# Reading an antibody interface with a DUF2267 protein

The target is a DUF2267 domain-containing protein from Myxococcota, possibly a single domain of a longer chain.

Target sequence: MATLVEQIGKDPVRPQVIADCVDLIDAQVKQKGFMIKSAYAMIKGIKKKFIPEVVDTLLDDWLGKIQPHYDKWAATSISPPASSFSDYVIARSDDVAEDLLSVTDARAEKTSHTTAKKMYGRMRAGAKKDVIEAMPELSKMIERHLAAIPKSAAQ

The binder is an antibody Fv with this starting sequence: VH: QVQLVQSGAEVKKPGASVKVSCKASGYTVIISYINWMRQAPGQGLEWMGWILPLLGLPTYADKFQGRVTFTLDTSISTAYMELSRLRSDDTAVYYCARWVKNEDDGKEGVIWGQGTLVTVSS VL: DVVMTQSPLSLPVTLGQPASISCRSSQSYEDTDEFSFLHWYLQKPGQSPQLLIYEDSKRASGVPDRFSGSGSGTDFTLKISRVEAEDVGVYYCMQAIGIYRTFGQGTKLEIK

Folding the sequences together gives this model.
């Protein structure tokens, strides 16, 4: 059975998945306070590829953290299916958000930049709330890309 | 409780450079960007540019590109604006300002430095 | 380059009466992906400027309810429902578009 990374984390699908993730990040930032929006606009104006490159760097790890939730959902033997993968993930959004943030937690633990580590700690709880709020659109994006792949005999 | 304290007034000759400091006290959150403005005598406010402390990334208004440099010394929570090749029409009060969020009411605000008068005369 | 045009440039007002200041941008960014906001500042005599309104219509910390901002696209308005003596000073609009900021010329509010 193909993993999420194998299905939507590889060419030719990967570039559009990255672009969709960047769009989700943009939408979330538009809801933030002016300081965050202004800093984000500055970063995009100076380093146009910064956000896509961050997404590209982390995507495999993020899909890997979603994989167990996908596997558990797929293992249900309900017929007809009781819920979509999107509905399943939304219902578990607290756990899924923690799993996704564990990727950035690990990166923050390894950094020697004390100021960056301290700032990450201050933003961490707010970041979890943001991921939970984005969960419907995030999960729908994953479903959309999976549905667009030619189906195999995988169950 | 956050304050921005700028360096004192300066008198310079045309062609010289000036470096204005802006020290943050009472609070050191690094994600807030720092704006630099100036106001010539009897004139309106003019935006010179800004710097994001976390990344050390400056942006300069087109008018000042090539003459102004923003730098940071995060160890002493101090930002600097250096303006070179001074002319008499650079005589102005120079301000730094930071965007802040008031934790008591959750509303946004801006803290301005007290201003630094730079006089350029022969 | 964005040009911000304020009107009027001089605004004498009787105490207790309403005041209205307009600000017009040479460019609208409603049709772009750029983050774009309009702020209002007051500079009282002898003081550094202070933020009154941010993001078009939100009152900054400590700003009384008599101040309100409105508008979108290219046209923005600051209103003072009842002018008080402490409202004297120069009002500036400032548009923030992406990474750039542009001030209007200022409106001097005076008590008649």
């Amino acid at each position: 059975m193909a993993t999420l990374v194998e299905q939507i984390g590889k060419d030719p699908v990967r570039p559009q998945v990255i672009a969709d993730c960047v769009d989700l990040i943009d939408a979330q930032v538009k809801q933030k306070g002016f300081m965050i929006k202004s800093a984000y606009a500055m970063i995009k104006g100076i380093k146009k590829k910064f956000i896509p490159e961050v997404v590209d760097t982390l995507l495999d790890d993020w899909l890997g953290k979603i994989q167990p939730h996908y596997d558990k959902w797929a293992a249900t033997s309900i017929s007809p299916p009781a819920s979509s993968f999107s509905d399943y993930v939304i219902a578990r959004s607290d756990d899924v958000a923690e799993d996704l943030l564990s990727v950035t937690d690990a990166r923050a633990e390894k950094t020697s930049h004390t100021t960056a580590k301290k700032m990450y700690g201050r933003m961490r709880a707010g970041a979890k709330k943001d991921v939970i709020e984005a969960m419907p659109e995030l999960s729908k994006m994953i479903e959309r890309h999976l549905a667009a792949i030619p189906k195999s005999a995988a169950q | 409780q956050v304050q921005l304290v700028q360096s004192g007034a300066e008198v310079k000759k045309p062609g010289a450079s000036v470096k204005v400091s802006c020290k943050a006290s009472g609070y050191t959150v690094i994600i807030s960007y720092i704006n630099w403005m100036r106001q010539a005598p009897g004139q309106g406010l003019e935006w010179m540019g800004w710097i994001l402390p976390l990344l050390g990334l400056p942006t300069y208004a087109d008018k000042f590109q090539g003459r102004v440099t923003f730098t940071l010394d995060t160890s002493i929570s101090t930002a600097y604006m250096e303006l070179s090749r001074l002319r008499s029409d650079d005589t102005a009060v120079y301000y730094c300002a930071r965007w802040v969020k008031n934790e008591d009411d959750g509303k946004e605000g801006v803290i301005w430095g007290q201003g630094t008068l730079v006089t350029v005369s022969s | 380059d964005v040009v911000m045009t304020q009107s009027p440039l001089s605004l004498p007002v009787t105490l207790g009466q309403p005041a209205s200041i307009s600000c017009r941008s040479s460019q609208s960014y409603e049709d772009t992906d750029e983050f774009s906001f309009l702020h209002w500042y007051l500079q009282k005599p002898g003081q550094s400027p202070q933020l009154l309104i941010y993001e078009d219509s939100k009152r900054a910390s400590g700003v009384p309810d008599r101040f309100s901002g409105s508008g979108s696209g290219t046209d923005f308005t600051l209103k003072i429902s009842r002018v008080e003596a402490e409202d004297v000073g120069v009002y500036y609009c400032m548009q923030a578009i992406g990474i750039y900021r542009t001030f209007g010329q200022g409106t001097k509010l005076e008590i008649k």

The site is mostly helical. It spans target residues from Asp26 to Phe50, with Met119 and Arg122 nearby. Binder residues carry H: for the heavy chain or L: for the light chain, and target residues have no prefix. Numbering runs sequentially along each chain.

All structures and outcomes here are computed predictions, and none has been measured. Each trial tests one or more swaps against the incumbent, the best design so far.

## Trial 1

Would swapping L:phenylalanine 35 to leucine leave the binder holding the target any differently from the starting design? Yes, it is predicted to bind more weakly.

In CDR-L1, L:Phe35 lies against Val29, Lys30, Lys37 and Tyr40. The leucine variant cannot be placed reliably, so its contacts are unknown. A broad ring plausibly covers the tyrosine and the lysines' carbon chains better than a branched side chain does. Phenylalanine stays.

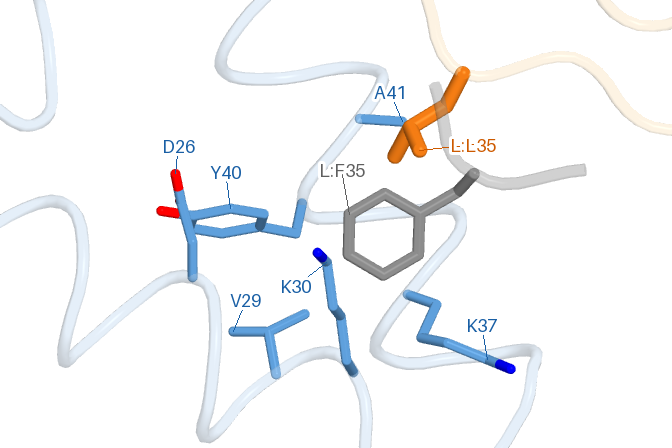
L:Phenylalanine 35 to leucine is shown near Val29, Lys30, Lys37 and Tyr40, with the old side chain gray, the new one orange and target residues blue. Only one of the repeated predictions is pictured each time, with dashes for its possible hydrogen bonds; some don't hold up in repeat predictions, and the text doesn't count them.

## Trial 2

Is the binder worse than the incumbent after L:isoleucine 99 to proline? No, it is expected to bind about the same.

L:Ile99 in CDR-L3 rests on Met42. Proline keeps that contact and adds Gly45, which suggests that either nonpolar side chain can serve here. The added contact brings no clear benefit, and isoleucine is retained.

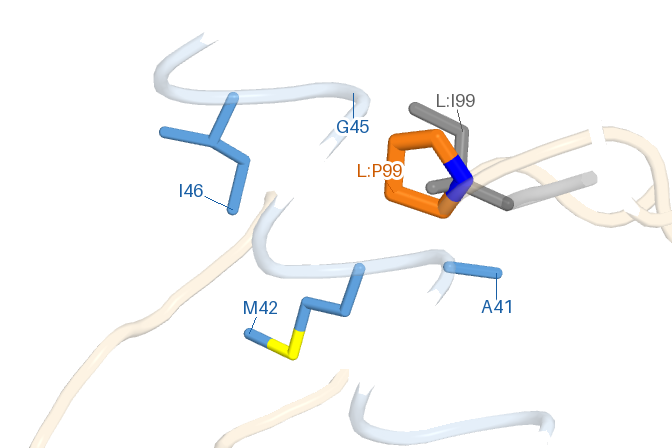
L:Isoleucine 99 to proline is shown with Ala41, Met42, Gly45 and Ile46.

## Trial 3

What happens to binding when the binder carries L:phenylalanine 35 to valine? Predicted binding deteriorates sharply.

No dependable pose emerges for this variant. Valine is shorter than leucine and probably spans even less of the surface formed by Val29, Lys30, Lys37 and Tyr40. Both swaps suggest that hydrophobic character is insufficient here without reach. This one is also dropped.

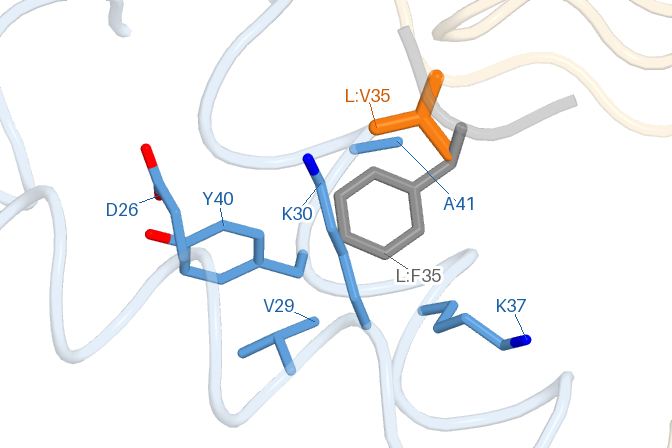
L:Phenylalanine 35 to valine is shown beside Val29, Lys30, Lys37 and Tyr40.

## Trial 4

Would the binder bind better or worse after L:glutamate 55 to phenylalanine? Far worse, according to the prediction.

L:Glu55 in CDR-L2 touches Phe34 and forms a salt bridge with Lys37. Phenylalanine could in principle pair with the target's ring, but it offers the lysine no opposite charge. Losing that bridge is the likely cost, though the new arrangement is uncertain. Glutamate stays.

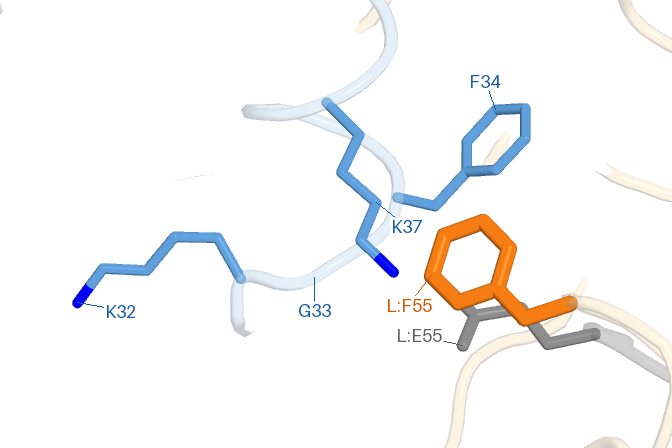
L:Glutamate 55 to phenylalanine is shown with Gly33, Phe34 and Lys37.

## Trial 5

Would L:glutamate 55 to arginine make the binder bind any differently from the incumbent? Yes, much more weakly in the prediction.

Arginine puts a positive charge where glutamate pairs with Lys37, so repulsion is plausible, although there is no trustworthy structure to confirm it. Both replacements remove the negative charge, which points to that charge as the useful feature. The incumbent stands.

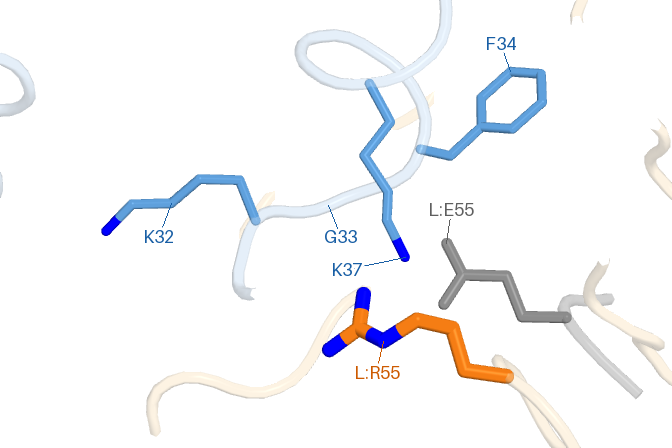
L:Glutamate 55 to arginine is shown with Lys32, Phe34 and Lys37.

## Trial 6

Is the binder worse than the incumbent after H:glutamate 108 to glutamine? Yes, it is predicted to bind far worse.

H:Glu108 in CDR-H3 only grazes Gly33 and Phe34, and the variant has no reliable placement. Such light contacts do not explain so large a loss. Glutamine has nearly the same shape but is neutral, so the charge probably matters. Glutamate is kept.

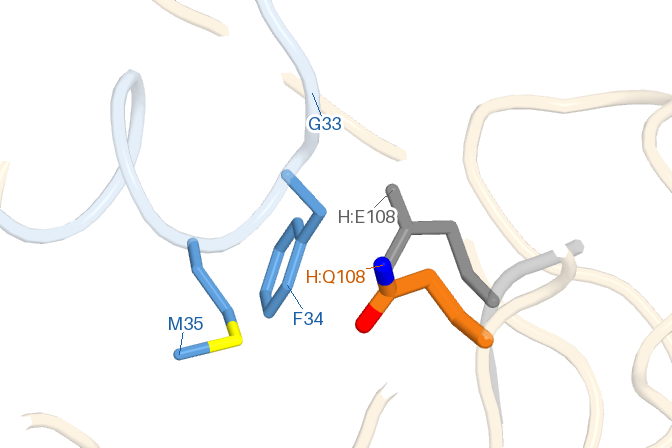
H:Glutamate 108 to glutamine is shown near Gly33, Phe34 and Met35.

## Trial 7

What happens to binding with both H:isoleucine 31 to phenylalanine and H:leucine 52 to methionine? It is expected to deteriorate greatly.

H:Ile31 in CDR-H1 meets Met35 and Met119, while H:Leu52 in CDR-H2 meets Met42 and Ile43. Both replacements remain hydrophobic, so their shapes may be the difficulty. The complex cannot be modelled with confidence, and this trial cannot divide the blame. Neither swap is carried forward.

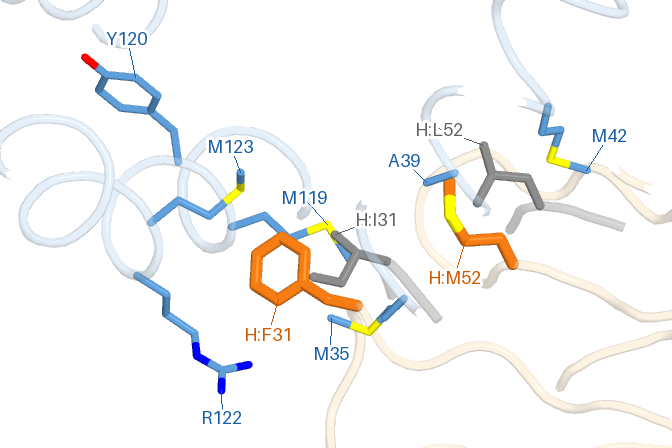
H:Isoleucine 31 to phenylalanine and H:leucine 52 to methionine are shown with Met35, Ala39, Met42 and Met119.

## Trial 8

Would the binder bind better or worse after H:serine 32 to glycine? Worse, the prediction suggests.

H:Ser32 in CDR-H1 just brushes Met35, and the variant's contacts are unresolved. Little direct packing is at stake, but glycine frees the backbone and may loosen the loop that presents H:Ile31 and H:Tyr33 to the target. Serine remains.

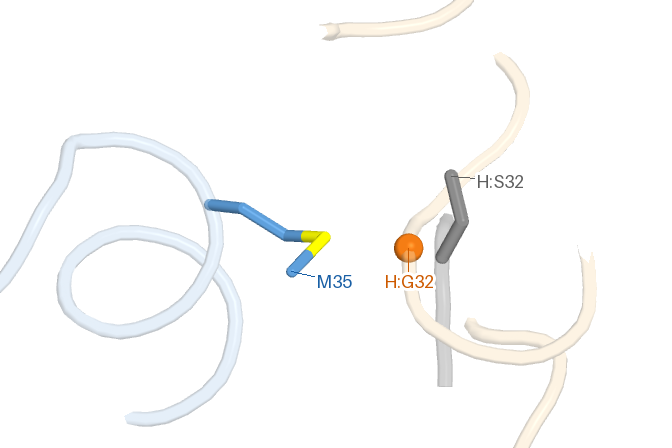
H:Serine 32 to glycine is shown beside Met35.

## Trial 9

Would H:isoleucine 30 to proline leave the binder binding any differently from the incumbent? Yes, it is predicted to bind more strongly.

Isoleucine at this CDR-H1 position touches Thr115, whereas proline settles against Met119. Next door, H:Ile31 gains Ala39, while H:Leu54 loses Met119. The more compact residue may let the loop sit more favorably against the helices. This variant becomes the incumbent.

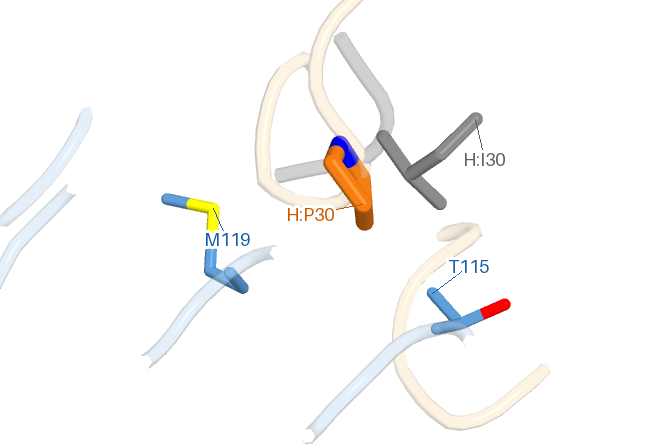
H:Isoleucine 30 to proline is shown with Thr115 and Met119.

## Trial 10

Is the binder worse than the incumbent after H:tryptophan 99 to proline? No, its predicted binding is better.

Despite being much smaller, proline keeps this CDR-H3 position's contacts with Phe34 and Met35. Elsewhere, H:Val110 gains Phe34, L:Glu55 gains Gly33, and L:Phe35 trades Ala41 for Asp26. H:Val29 loses Met35, and H:Leu52 loses Ala39. Removing the bulky ring may allow neighboring loops to close around Phe34. The swap joins H:Pro30 in the incumbent.

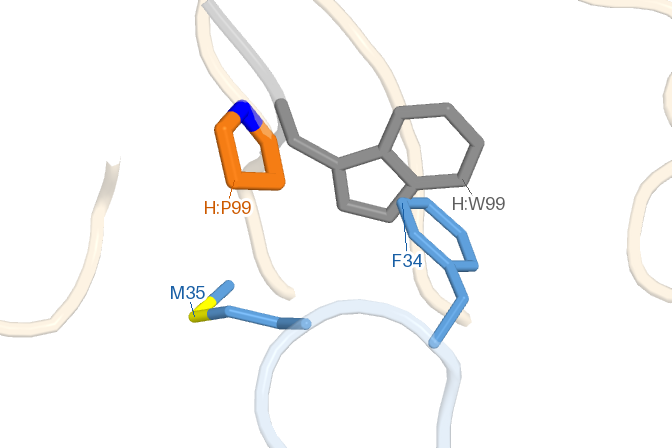
H:Tryptophan 99 to proline is shown against Phe34 and Met35.

## Trial 11

What happens to binding when the binder carries H:leucine 52 to methionine as its only new swap? Modelled binding deteriorates.

Leucine contacts Met42 and Ile43. Methionine keeps Met42 but exchanges Ile43 for Ala39, and H:Ile31 loses Met35. Branched leucine seems to fit this hydrophobic helix face better than a longer, more flexible chain, and it is retained.

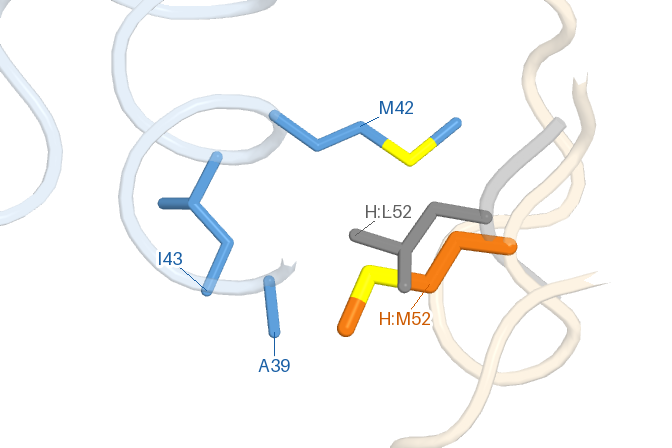
H:Leucine 52 to methionine is shown with Ala39, Met42 and Ile43.

## Trial 12

Would the binder bind better or worse after H:isoleucine 31 to phenylalanine alone? Neither, as predicted binding is similar.

Isoleucine sits against Met35 and Ala39, while the ring reaches Ile36, Ala39 and Met123. H:Val29 regains Met35 and H:Pro30 picks up Met123, but L:Phe35 loses Asp26. The position apparently accepts extra bulk by trading one set of hydrophobic contacts for another. The incumbent is unchanged.

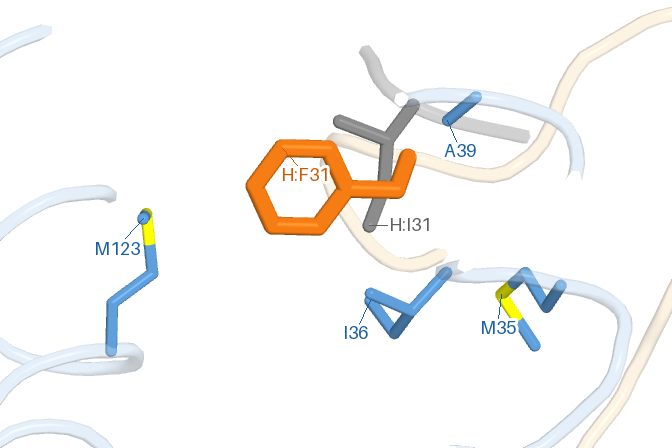
H:Isoleucine 31 to phenylalanine is shown among Met35, Ile36, Ala39 and Met123.

## Trial 13

Would H:isoleucine 31 to phenylalanine together with H:glycine 109 to alanine change how the binder binds? Yes, it is expected to bind more weakly than the incumbent.

H:Phe31 keeps Ala39 and exchanges Met35 for Met123. In CDR-H3, alanine only skims Phe34, as glycine does. However, H:Glu108 loses its hydrogen bond to the Met35 backbone, L:Phe37 loses Phe34, and L:Glu55 loses Gly33. New packing by H:Val29, H:Tyr33 and H:Leu54 does not appear to compensate.

Since the phenylalanine swap alone is neutral, alanine is the likelier cause, perhaps because its methyl group disturbs the loop around Phe34. Both swaps are set aside.

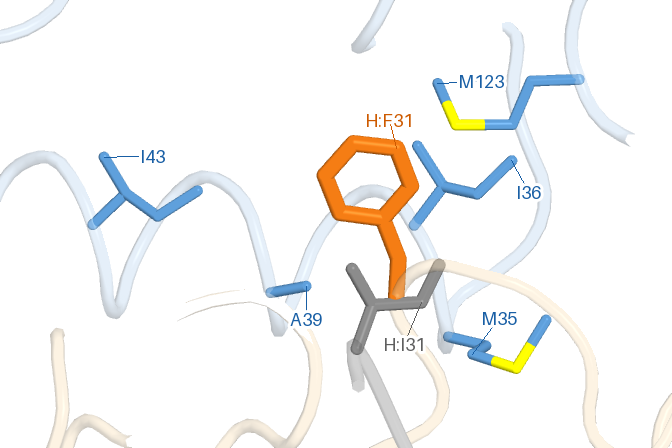
H:Isoleucine 31 to phenylalanine is shown with Met35, Ile36, Ala39, Ile43 and Met123.

## Trial 14

Is the binder worse than the incumbent after H:tyrosine 27 to tryptophan and H:valine 110 to leucine? Yes, its computed binding is far worse.

H:Tyr27 in CDR-H1 lies against Arg122 and hydrogen-bonds to it, while H:Val110 in CDR-H3 touches Phe34. Tryptophan lacks the tyrosine hydroxyl, and leucine could crowd the target's ring. With no credible pose and neither swap tested alone, either or both could be responsible. The pair is dropped.

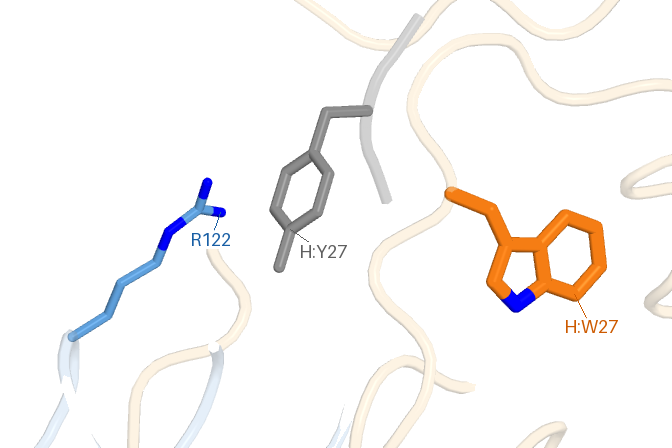
H:Tyrosine 27 to tryptophan is shown beside Arg122, with the variant laid onto the earlier design's pose.

## Trial 15

What happens to binding when the binder carries H:proline 30 to valine? It is predicted to stay level.

In the incumbent, proline touches Thr115 and Met119, whereas valine makes no consistent target contact. H:Leu54 regains Met119, perhaps compensating, while H:Ile31 loses Met35 and L:Phe35 loses Asp26. Neither proline's ring nor its direct contacts seem essential in this background. With no gain from valine, proline stays.

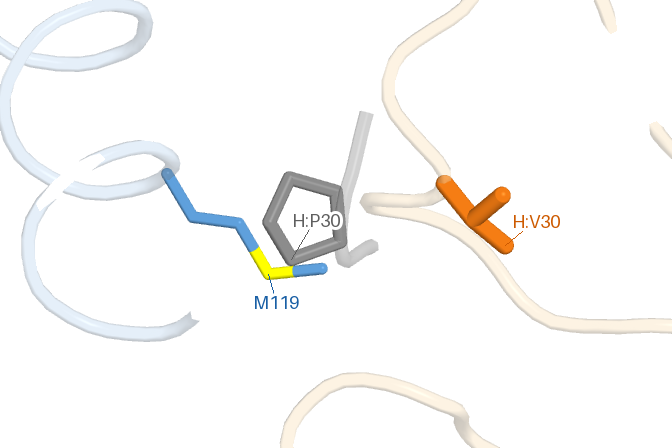
H:Proline 30 to valine is shown near Met119, with the old binder laid onto the new pose.

## Trial 16

Would the binder bind better or worse after H:leucine 54 to valine and H:proline 58 to threonine? Better, by prediction.

Both sit in CDR-H2. Neither H:Leu54 nor H:Val54 holds a lasting target contact, and H:Thr58, like proline, only grazes Met42 and Ile46. Between them, H:Leu57 gains Met42 and Ile43, while in the light chain L:Ile99 loses Ala41. The pair may reposition the loop so that H:Leu57 covers more of the helix, though neither swap can be credited alone. Both enter the incumbent.

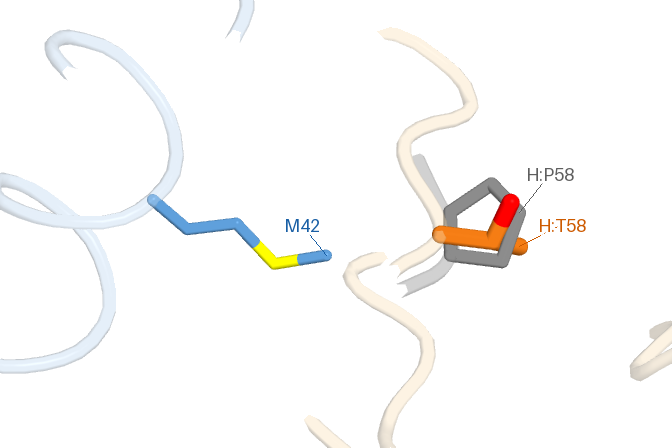
H:Proline 58 to threonine is shown beside Met42.

## Trial 17

Would H:isoleucine 31 to phenylalanine leave the binder binding any differently from this incumbent? No, the prediction is essentially unchanged.

Isoleucine now touches Ile36. Phenylalanine keeps that contact and adds Ala39 and Met123, but H:Tyr27 loses its packing against Arg122. Again, a local gain seems to be offset elsewhere, and isoleucine stays.

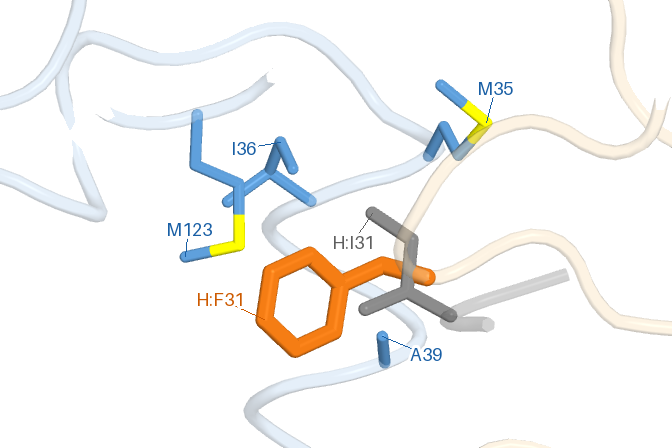
H:Isoleucine 31 to phenylalanine is shown near Met35, Ile36, Ala39 and Met123.

## The resulting design

The best design overall is the one from trial 16: VH: QVQLVQSGAEVKKPGASVKVSCKASGYTVPISYINWMRQAPGQGLEWMGWILPVLGLTTYADKFQGRVTFTLDTSISTAYMELSRLRSDDTAVYYCARPVKNEDDGKEGVIWGQGTLVTVSS VL: DVVMTQSPLSLPVTLGQPASISCRSSQSYEDTDEFSFLHWYLQKPGQSPQLLIYEDSKRASGVPDRFSGSGSGTDFTLKISRVEAEDVGVYYCMQAIGIYRTFGQGTKLEIK

It carries H:isoleucine 30 to proline, H:leucine 54 to valine, H:proline 58 to threonine and H:tryptophan 99 to proline. It is predicted to bind far better than the start, and its interface is modelled with moderate confidence.

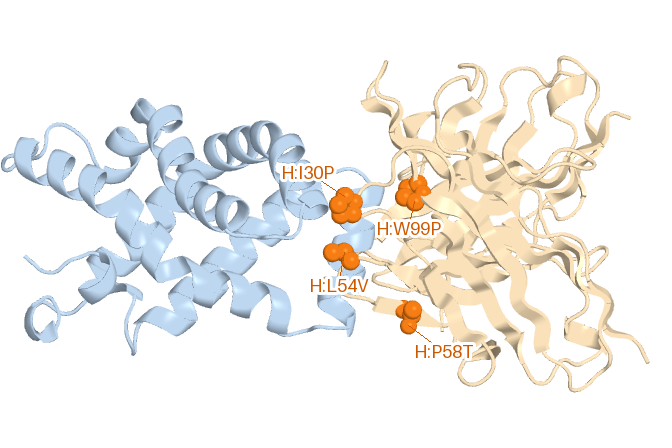
The whole final complex is shown with the target pale blue, the binder pale orange and the side chains that differ from the start as orange spheres.

## What this target wants from a binder

The predictions favor a close enclosure of Phe34, built from H:Pro99, H:Val110, L:Phe37, L:His39 and L:Tyr54. Compact residues seem to suit the CDR-H3 side: proline outperforms tryptophan at H:99, and glycine appears preferable to alanine at H:109.

Beside that ring, they favor negative charge. L:Glu55 pairs with Lys37, and H:Glu108 hydrogen-bonds to the backbone of Phe34 and Met35. They also favor an aromatic ring at L:35, reaching across Val29, Lys30, Lys37 and Tyr40.

Along Met42, Ile43 and Ile46, the favored design presents hydrophobic side chains from H:Trp50, H:Leu52, H:Leu55 and H:Leu57. H:Tyr33 and L:Arg101 hydrogen-bond to Ser38, and H:Tyr27 to Arg122, although no trial isolates those bonds. There is more freedom at H:30, which accepts proline or valine, at H:31, which accepts isoleucine or phenylalanine, and at L:99, which accepts isoleucine or proline.

The predictions argue against removing either glutamate's charge, shrinking L:Phe35, putting methionine at H:52 or glycine at H:32, and enlarging H:Tyr27 and H:Val110 together.